A binder for this site had to cover greasy and aromatic side chains without stranding the carboxylates scattered among them, since burying a charge is costly unless a partner replaces the water it loses. The target was a thioredoxin family protein from unclassified Oxalobacteraceae, and the binder a helical miniprotein of 79 residues. Nothing was measured experimentally; all structures and binding effects were computational predictions.

Target sequence: MSILTLNADTLPRLQQWLRSDDLLVACLCAAWCDVCRDYRPQFEELAALHPDKHFLWIDIEDQSDLLGDIDVENFPTLLIQRSAHVAFFGSVQPGMQLADRLVQAQAALSGEELARMASSHAHEQQFHLRRRLDDAAA

Starting binder: SKEKYKELEEKLKELLEYLVERRLPDYSEEIVEEIRKELKKLKYEFLEENKENIEILSETQMMIRMYKIYRKYIKRVLN

The predicted pose of the binder on its target:
Amino acid sequence: MSILTLNADTLPRLQQWLRSDDLLVACLCAAWCDVCRDYRPQFEELAALHPDKHFLWIDIEDQSDLLGDIDVENFPTLLIQRSAHVAFFGSVQPGMQLADRLVQAQAALSGEELARMASSHAHEQQFHLRRRLDDAAA
Amino acid sequence: SKEKYKELEEKLKELLEYLVERRLPDYSEEIVEEIRKELKKLKYEFLEENKENIEILSETQMMIRMYKIYRKYIKRVLN
């Protein structure tokens, strides 16, 4: 309810979310990692604080075809997107307060600020969820 | 250290056993056994190549690197 776990059944809802201008917060993790198992409840609490935003859980092993050779070096890793732009992609320390401030900071950026930051940073080169979904369909 | 090496080696063993058992469900026992032997070799090669990183990187970071080696290997031999 608060978060969406990505799989074949939920993919259409993710595609609808990506057409909107709403903030999407994705957590990349793996079931074999204790840090990820401990973090999921914190991510769910974060989602509950932001009912106007979209929260997505991606298991990198389950979604390995979509993700390919993703440059993830630590867990948890957050992807924050709005519109067509990646606002943040990187590992974070577990903890709800830090993640909440990060989400609020990215939500406060104007569309022009976001576009300028995304085009001048390597965020889009590292990971862009919409592009990966398009590539997988091709 | 010797203790960190042993702890990580055990974690990587558990990771690889998990990956084989849960993600290779429909292959013959002969194929799976061969894969287990190769992954064991790759694990020890990884540990040797990353001796210094055992002291620097977290367990999570090392497990992710091993997972990437696993994934590359599996993609090559089963695809």
């Amino acid at each position: 309810m608060s978060i969406l776990t990505l799989n074949a059944d939920t993919l259409p809802r993710l595609q609808q979310w990506l057409r909107s201008d709403d903030l999407l917060v994705a957590c990349l993790c793996a079931a074999w990692c204790d840090v990820c198992r401990d973090y999921r409840p914190q991510f769910e609490e974060l989602a509950a604080l932001h009912p106007d935003k979209h929260f997505l859980w991606i298991d990198i092993e389950d979604q390995s075809d979509l993700l390919g050779d993703i440059d993830v070096e630590n867990f948890p890793t957050l992807l924050i997107q709005r519109s067509a732009h990646v606002a943040f992609f990187g590992s974070v320390q577990p903890g709800m307060q830090l993640a909440d401030r990060l989400v609020q900071a990215q939500a406060a950026l104007s569309g022009e600020e976001l576009a300028r930051m995304a085009s001048s940073h390597a965020h889009e080169q590292q990971f862009h969820l919409r592009r990966r979904l398009d590539d997988a369909a091709a | 250290s010797k203790e960190k090496y042993k702890e990580l080696e055990e974690k990587l063993k558990e990771l690889l056993e998990y990956l084989v058992e849960r993600r290779l469900p429909d292959y013959s026992e002969e194929i799976v056994e061969e894969i287990r032997k190769e992954l064991k070799k790759l694990k020890y090669e990884f540990l040797e190549e990353n001796k210094e990183n055992i002291e620097i990187l977290s367990e999570t970071q090392m497990m992710i690197r091993m997972y990437k080696i696993y994934r590359k290997y599996i993609k090559r031999v089963l695809n």

In the starting model, the binder's first helix laid L15 and Y18 against target W32 and L19 against target E61. Its K11 formed a salt bridge with target D34, and its R23 with target E61 and D62. On the third helix, M63 and Y67 also met target W32, while T60, Q61 and I64 lined the target loop from E73 to F75. Binder R65 and K68 paired with target E73, and R71 rested on target S64. Each mutant was built on, and compared with, the best design so far, called the baseline. Mutations always refer to the binder.

For Y18S+T60Q+R65M, the predicted result was much poorer binding. Serine at 18 no longer reached target W32, and methionine at 65 gave up the salt bridge to target E73. Glutamine at 60 gained hydrogen bonds to target N74 and the backbone of F75, but these apparently could not offset the loss of aromatic packing and charge pairing, which extended to the link between binder K11 and target D34.

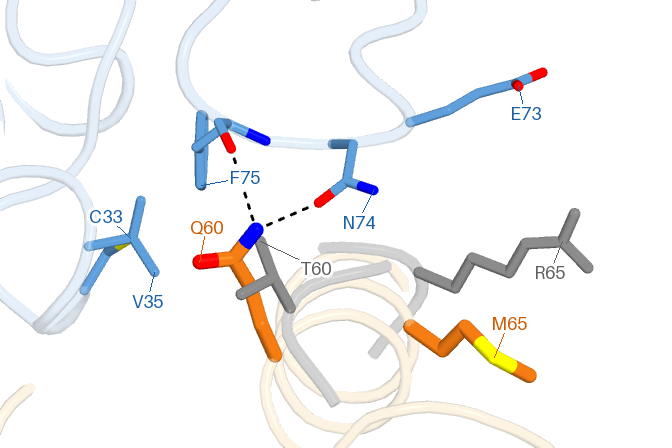
T60Q and R65M near target C33, V35, E73, N74 and F75, with old side chains gray, new ones orange and target residues blue. These views use one predicted model apiece and draw its polar contacts as dashes; the description keeps to bonds found in a majority of the models.

According to the prediction, R23Y+K51R+Y67W bound better than the baseline. Tryptophan at 67, on the third helix, kept the tyrosine's packing against target W32, I60 and E61 and added a hydrogen bond to E61. An indole suits such a mixed patch, offering a broad nonpolar face and an NH donor. Tyrosine at 23 traded the arginine's salt bridges for a hydrogen bond to target E61, against which binder R22 now also packed; position 51 had no lasting contact. No single mutation could be credited, and all three were carried forward.

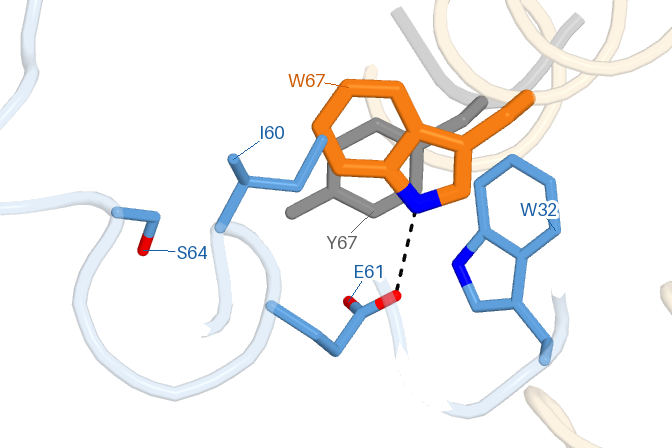
Y67W beside target W32, I60, E61 and S64.

In the case of Y23M+R65K+K68L, modelled binding suffered badly. Binder K68 had formed salt bridges with target D71 and E73 and a hydrogen bond to the backbone of V72, none of which leucine could supply. Methionine at 23 lost hold of target E61, while position 65 had only grazed the target beforehand. The loss of polar partners for the acidic surface was a likely cause, and the baseline stood.

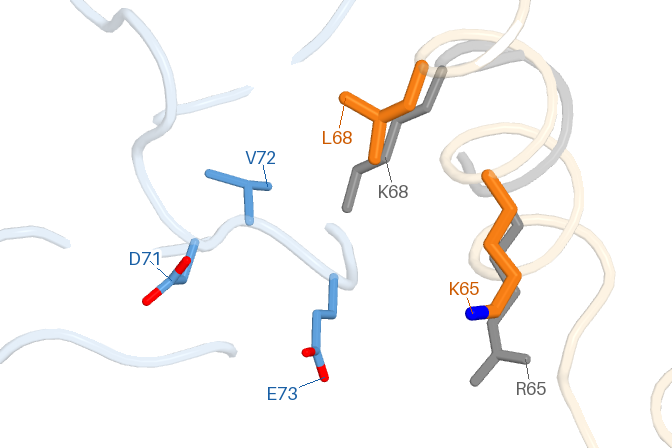
K68L and R65K with target D71, V72 and E73.

Relative to the baseline, L15W+K68R+R71Q sharply lowered predicted affinity. Arginine preserved the charge at 68, yet it bonded to the backbone of target I70 and V72 and abandoned the salt bridges, suggesting that geometry mattered as well as charge. Glutamine at 71 lost the hydrogen bond to target S64, and the larger ring at 15 found no partner beyond target W32.

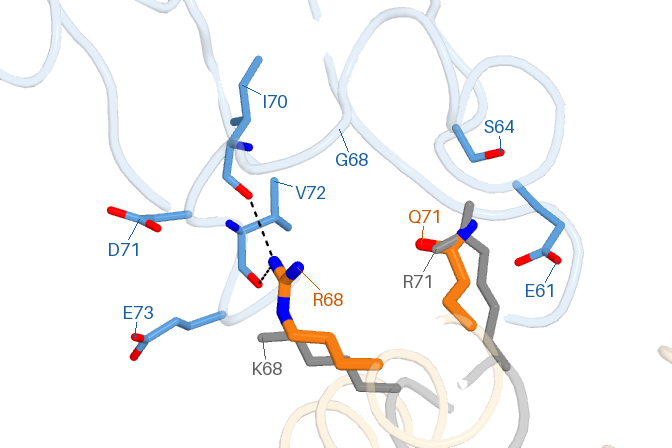
K68R and R71Q among target E61, S64, D71, V72 and E73.

The computed verdict on K11H+R22L+I64W was far weaker binding. No reliable bound arrangement emerged, so only the former contacts could be examined. Binder K11 and R22 had paired with target D34 and D62 respectively, and I64 had fitted against the target's E73–F75 loop. Removing positive charges while forcing an indole into an isoleucine's space could plausibly have disrupted docking.

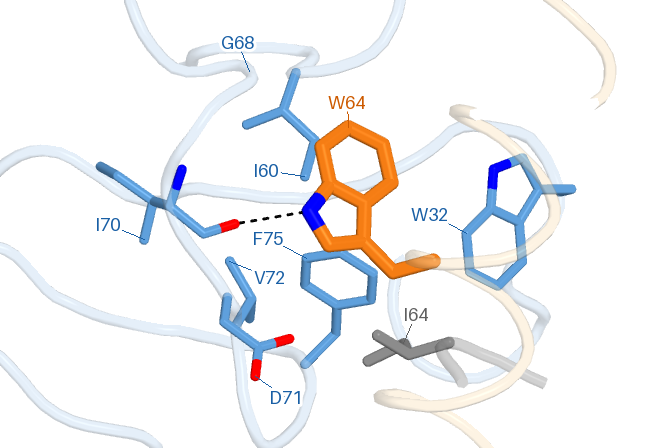
I64W near target W32, I60, V72 and F75.

The L19M+T60N+R71K mutant was predicted to bind much worse than the baseline. Asparagine at 60 exchanged packing on target F75 for hydrogen bonds to its backbone and to N74. As with glutamine earlier, added polar bonds here accompanied a poorer design. Lysine at 71 also lost the hydrogen bond to target S64, whereas position 19 stayed marginal to the interface.

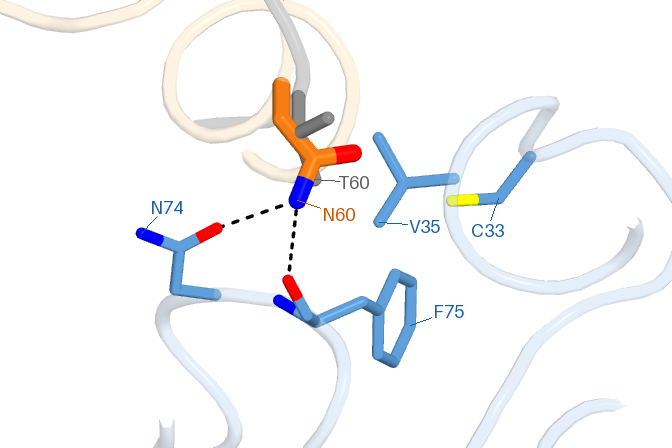
T60N with target C33, V35, N74 and F75.

With Y18F+R22Y+M63Y, computed binding deteriorated severely. The binder could not be placed with confidence. Positions 18 and 63 had both lain against target W32, so a new ring at 63 may have crowded that indole, and tyrosine at 22 could not reproduce the salt bridge to target D62.

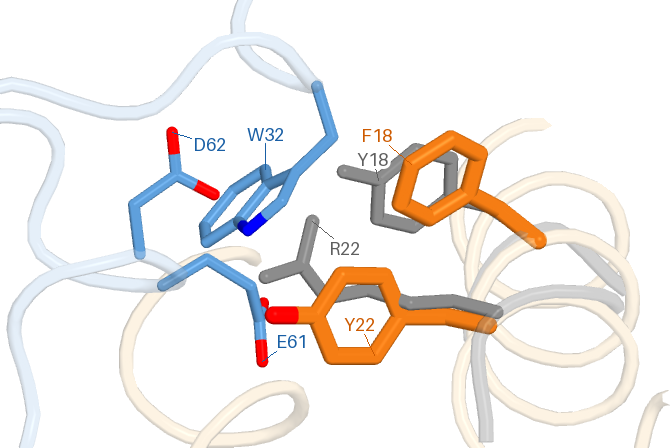
R22Y and Y18F near target W32, E61 and D62, with the mutant laid onto the earlier design's pose.

Set against the baseline, S58N+I64N+K68Y greatly reduced expected affinity. The model settled on no dependable complex. Loop residue S58 had only brushed target N74, so the other mutations were the likelier causes: one put a polar amide into the nonpolar contact at 64, and the other withdrew the charge facing target D71 and E73.

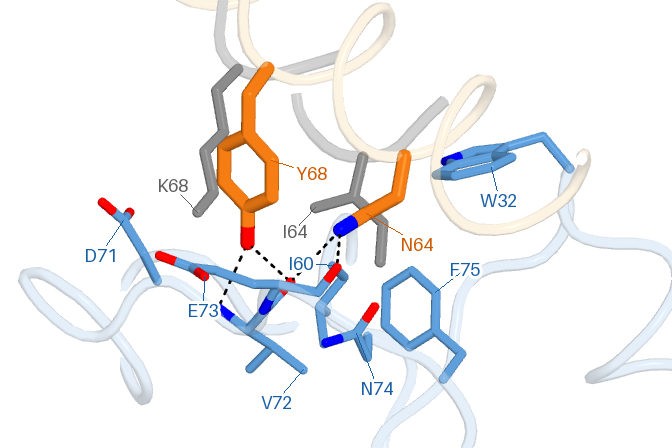
I64N and K68Y beside target D71, V72, E73, N74 and F75.

The prediction for R22Q+Q61H+I64W was much poorer binding. Its docking was again uncertain. Binder Q61 had rested on target N74, and R22 had supplied a countercharge to target D62. This mutant shared both tryptophan at 64 and a neutral residue at 22 with an earlier one, leaving the two effects entangled.

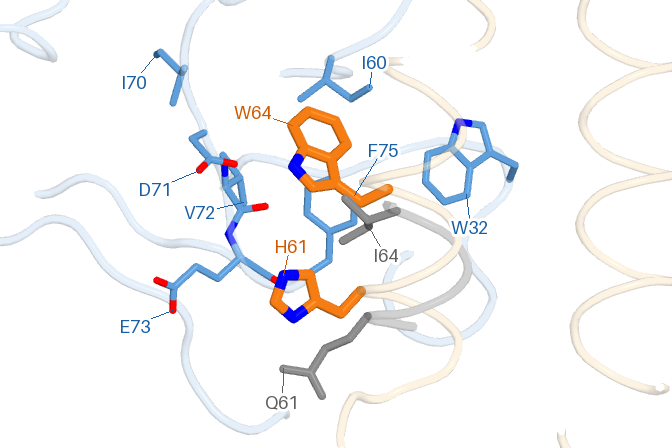
I64W and Q61H near target W32, V72, E73 and F75.

According to the model, R22F+S58L+W67L bound far less well than the baseline. Leucine at 67 still touched target W32 but lost I60 and E61, hydrogen bond included, which suggested that it was too small to span the patch. Phenylalanine at 22 retained packing on target E61 without the salt bridge to D62, and position 58 remained peripheral.

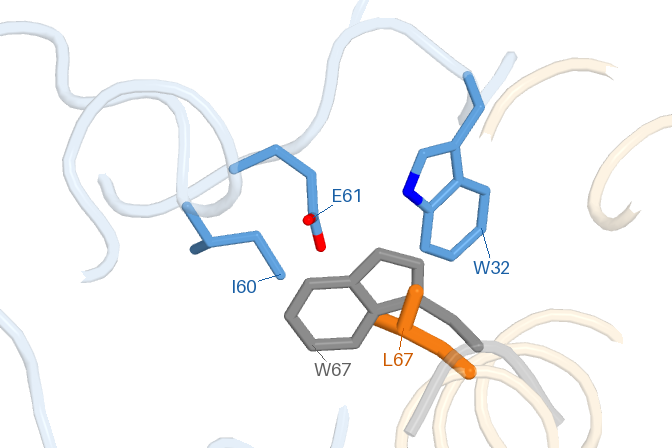
W67L with target W32, I60 and E61.

As for Y18M+Y23K+W67L, predicted binding fell steeply. No trustworthy pose was obtained. The mutations stripped out aromatic rings that had covered target W32, I60 and E61, and the smaller or more flexible replacements probably offered a less well-defined surface.

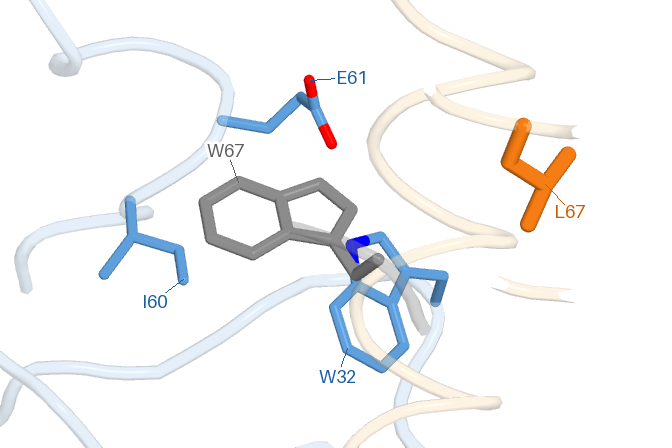
W67L near target W32, I60 and E61, with the mutant laid onto the earlier design's pose.

Compared with the baseline, L15F+R22W+K68V lowered modelled affinity by a wide margin. The binding mode was unresolved. Besides enlarging a side chain that had sat against target W32, the mutations removed the binder's charged partners for target D62, D71 and E73, presumably leaving those carboxylates facing nonpolar groups.

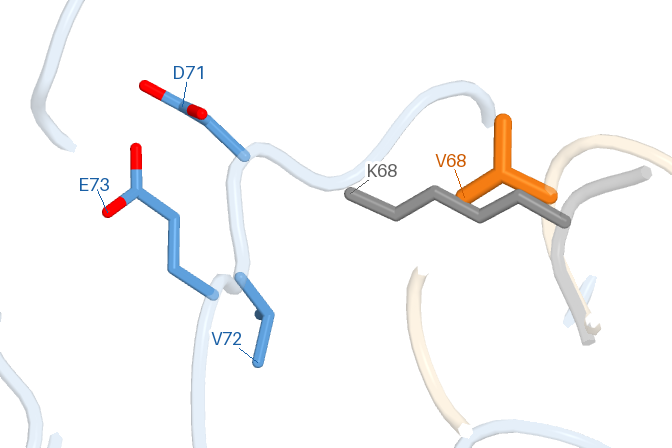
K68V beside target D71, V72 and E73.

The computed outcome of L19Y+W67E+K68N was far poorer binding. No credible complex formed in the model. Glutamate at 67 would have brought a negative charge near target E61 in place of a hydrogen bond donor, and asparagine at 68 lacked the lysine's reach and charge. Position 19 had contributed little contact before.

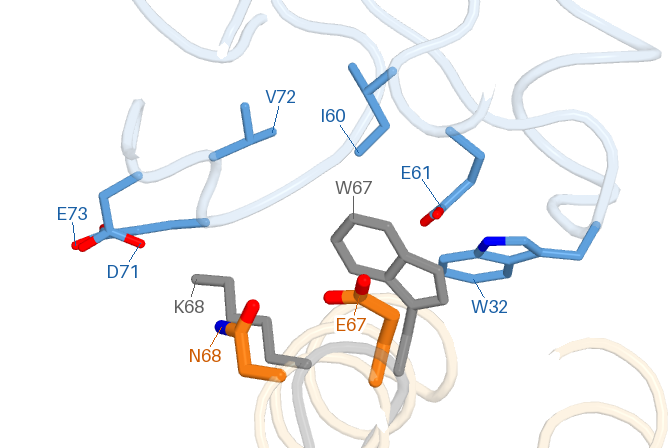
W67E and K68N with target W32, I60, E61, D71, V72 and E73.

The L19I+S58M+I64L mutant was predicted to bind worse than the baseline. Leucine at 64 actually touched more of the target, adding W32 and V72, while positions 19 and 58 stayed at the fringe. Binder T60 lost its packing on target F75, but the contacts did not clearly explain the decline.

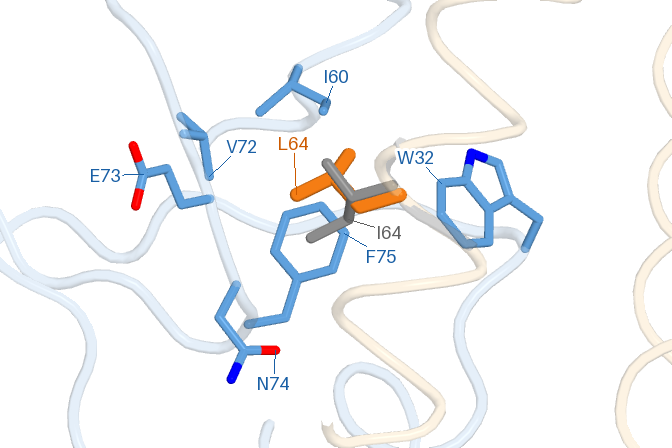
I64L among target W32, V72, E73, N74 and F75.

For E10K+T60P+M63Q, modelled binding improved. Proline at 60 packed against target C33 and V35 as well as F75, the threonine's former partner. Proline is readily accommodated in the first turn of a helix, where this position lay, and its compact nonpolar ring plausibly suited the patch. Glutamine at 63 stayed on target W32, and lysine at 10 made no stable contact. Binder S58 gained a hydrogen bond to target N74 and Y18 reached target E61, although binder E59 came near the like-charged target D34. The three mutations, whose shares could not be separated, entered the baseline together.

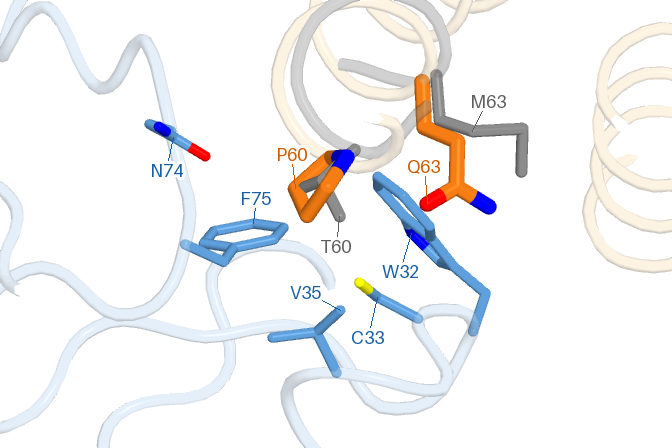
T60P and M63Q near target W32, C33, V35, N74 and F75.

Against this new baseline, Y18P+P60Y+R71L drastically reduced predicted affinity. The binder's placement became unreliable. Proline at 18 removed a ring from target W32 and E61 and, lying within the first helix, probably distorted it. Tyrosine may have been too bulky at 60, and leucine at 71 could retain neither the salt bridge to target E61 nor the hydrogen bond to S64.

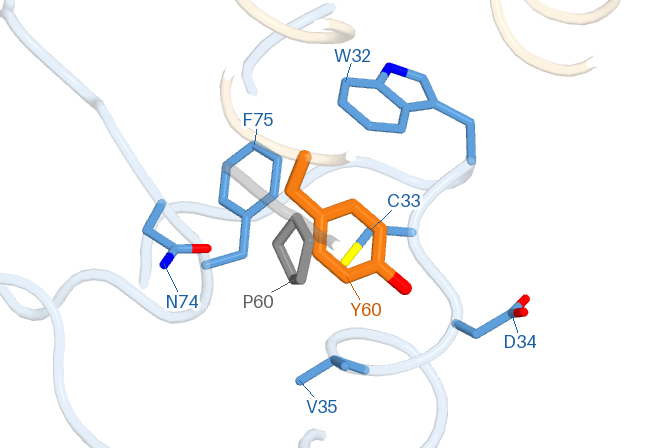
P60Y with target C33, V35 and F75.

The forecast for E45K+N53D+Q61A was essentially unchanged binding. Positions 45 and 53 lay on the second helix, out of steady contact with the target. Alanine at 61 still packed on target N74, suggesting that the glutamine's amide was dispensable. The approach of binder E59 to target D34 disappeared without evident benefit, and the baseline was retained.

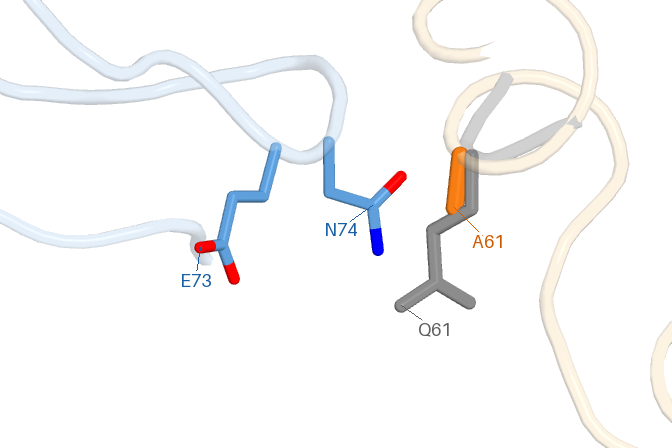
Q61A beside target E73 and N74.

By the prediction, Y23R+Y70M+R76E bound about as well as the baseline. Arginine at 23 formed a salt bridge with target E61, perhaps compensating for contacts that binder Y18, W67 and R71 lost with that residue. Positions 70 and 76 were outside the interface. The reversion hinted that tyrosine at 23 had not driven the earlier gain, though the background now differed. These mutations were not adopted.

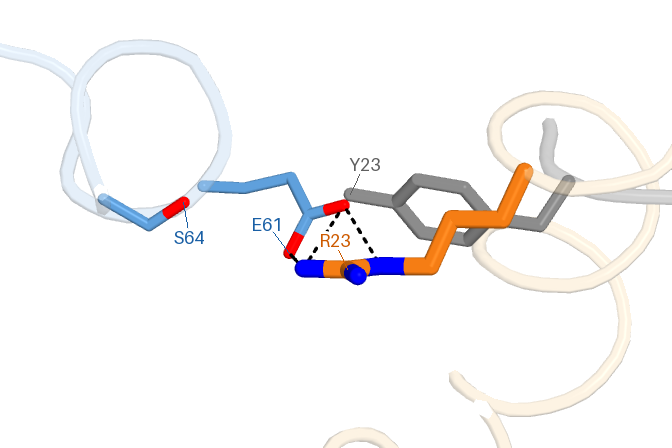
Y23R with target E61 and S64.

In the case of L15F+I64M+R71Q, computed binding suffered greatly. No well-supported pose remained. Binder I64 had packed along target V72 to F75, and flexible methionine may have fitted there less well. Phenylalanine added bulk beside target W32, while glutamine removed the charge that had paired with target E61.

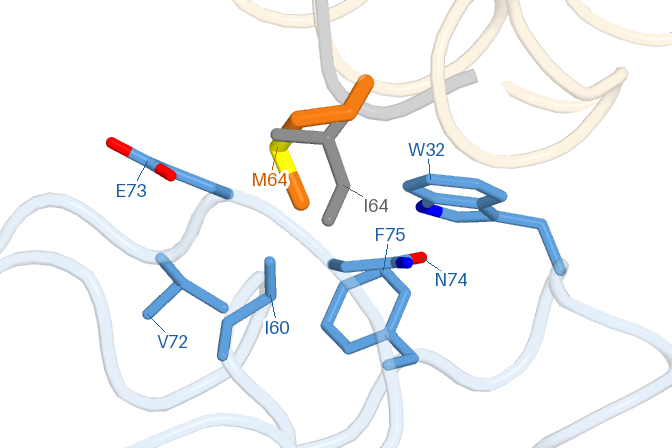
I64M near target V72, E73, N74 and F75.

The best design overall therefore carried E10K+R23Y+K51R+T60P+M63Q+Y67W. It was predicted to bind better than the starting design, with a confidently modelled interface.

Final binder: SKEKYKELEKKLKELLEYLVERYLPDYSEEIVEEIRKELKKLKYEFLEENRENIEILSEPQMQIRMWKIYRKYIKRVLN

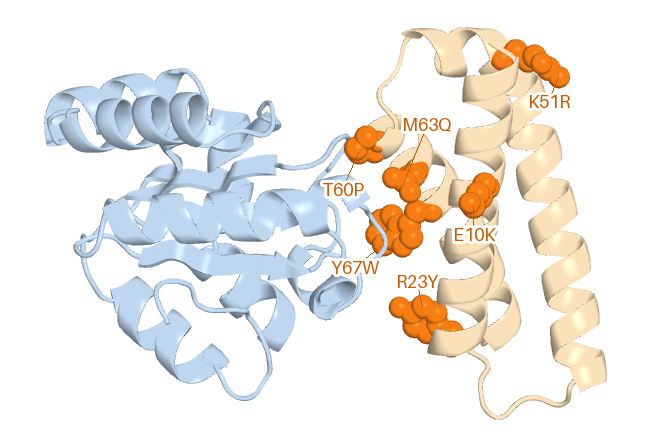
The whole final complex, with the target pale blue, the binder pale orange and side chains that differ from the start as orange spheres.

Because mutations always came in groups, the preferences at individual positions remained inferences. The predictions favored close nonpolar packing: binder L15 and Y18 on target W32, a compact proline at 60 against target C33, V35 and F75, and a branched isoleucine at 64 along target V72 to F75. At 67 they favored a large aromatic with a hydrogen bond donor, spanning target W32, I60 and E61. Around this core, they favored positive side chains matched to the target's acids, with binder K11 facing D34, R22 facing D62, K68 facing D71 and the V72 backbone, and R71 facing E61 and S64. Position 23 accepted tyrosine or arginine as a partner for target E61, position 61 tolerated alanine, and position 63 accommodated glutamine.

The predictions disfavored designs that neutralized those charges or even exchanged lysine and arginine at 68 or 71, added bulk at 15, 60 or 63, placed an amide at 60, replaced Y18 or I64, or shrank or acidified position 67. Extra contacts alone did not ensure better predicted binding; the favored designs covered the target's hydrophobic residues while keeping partners for its carboxylates.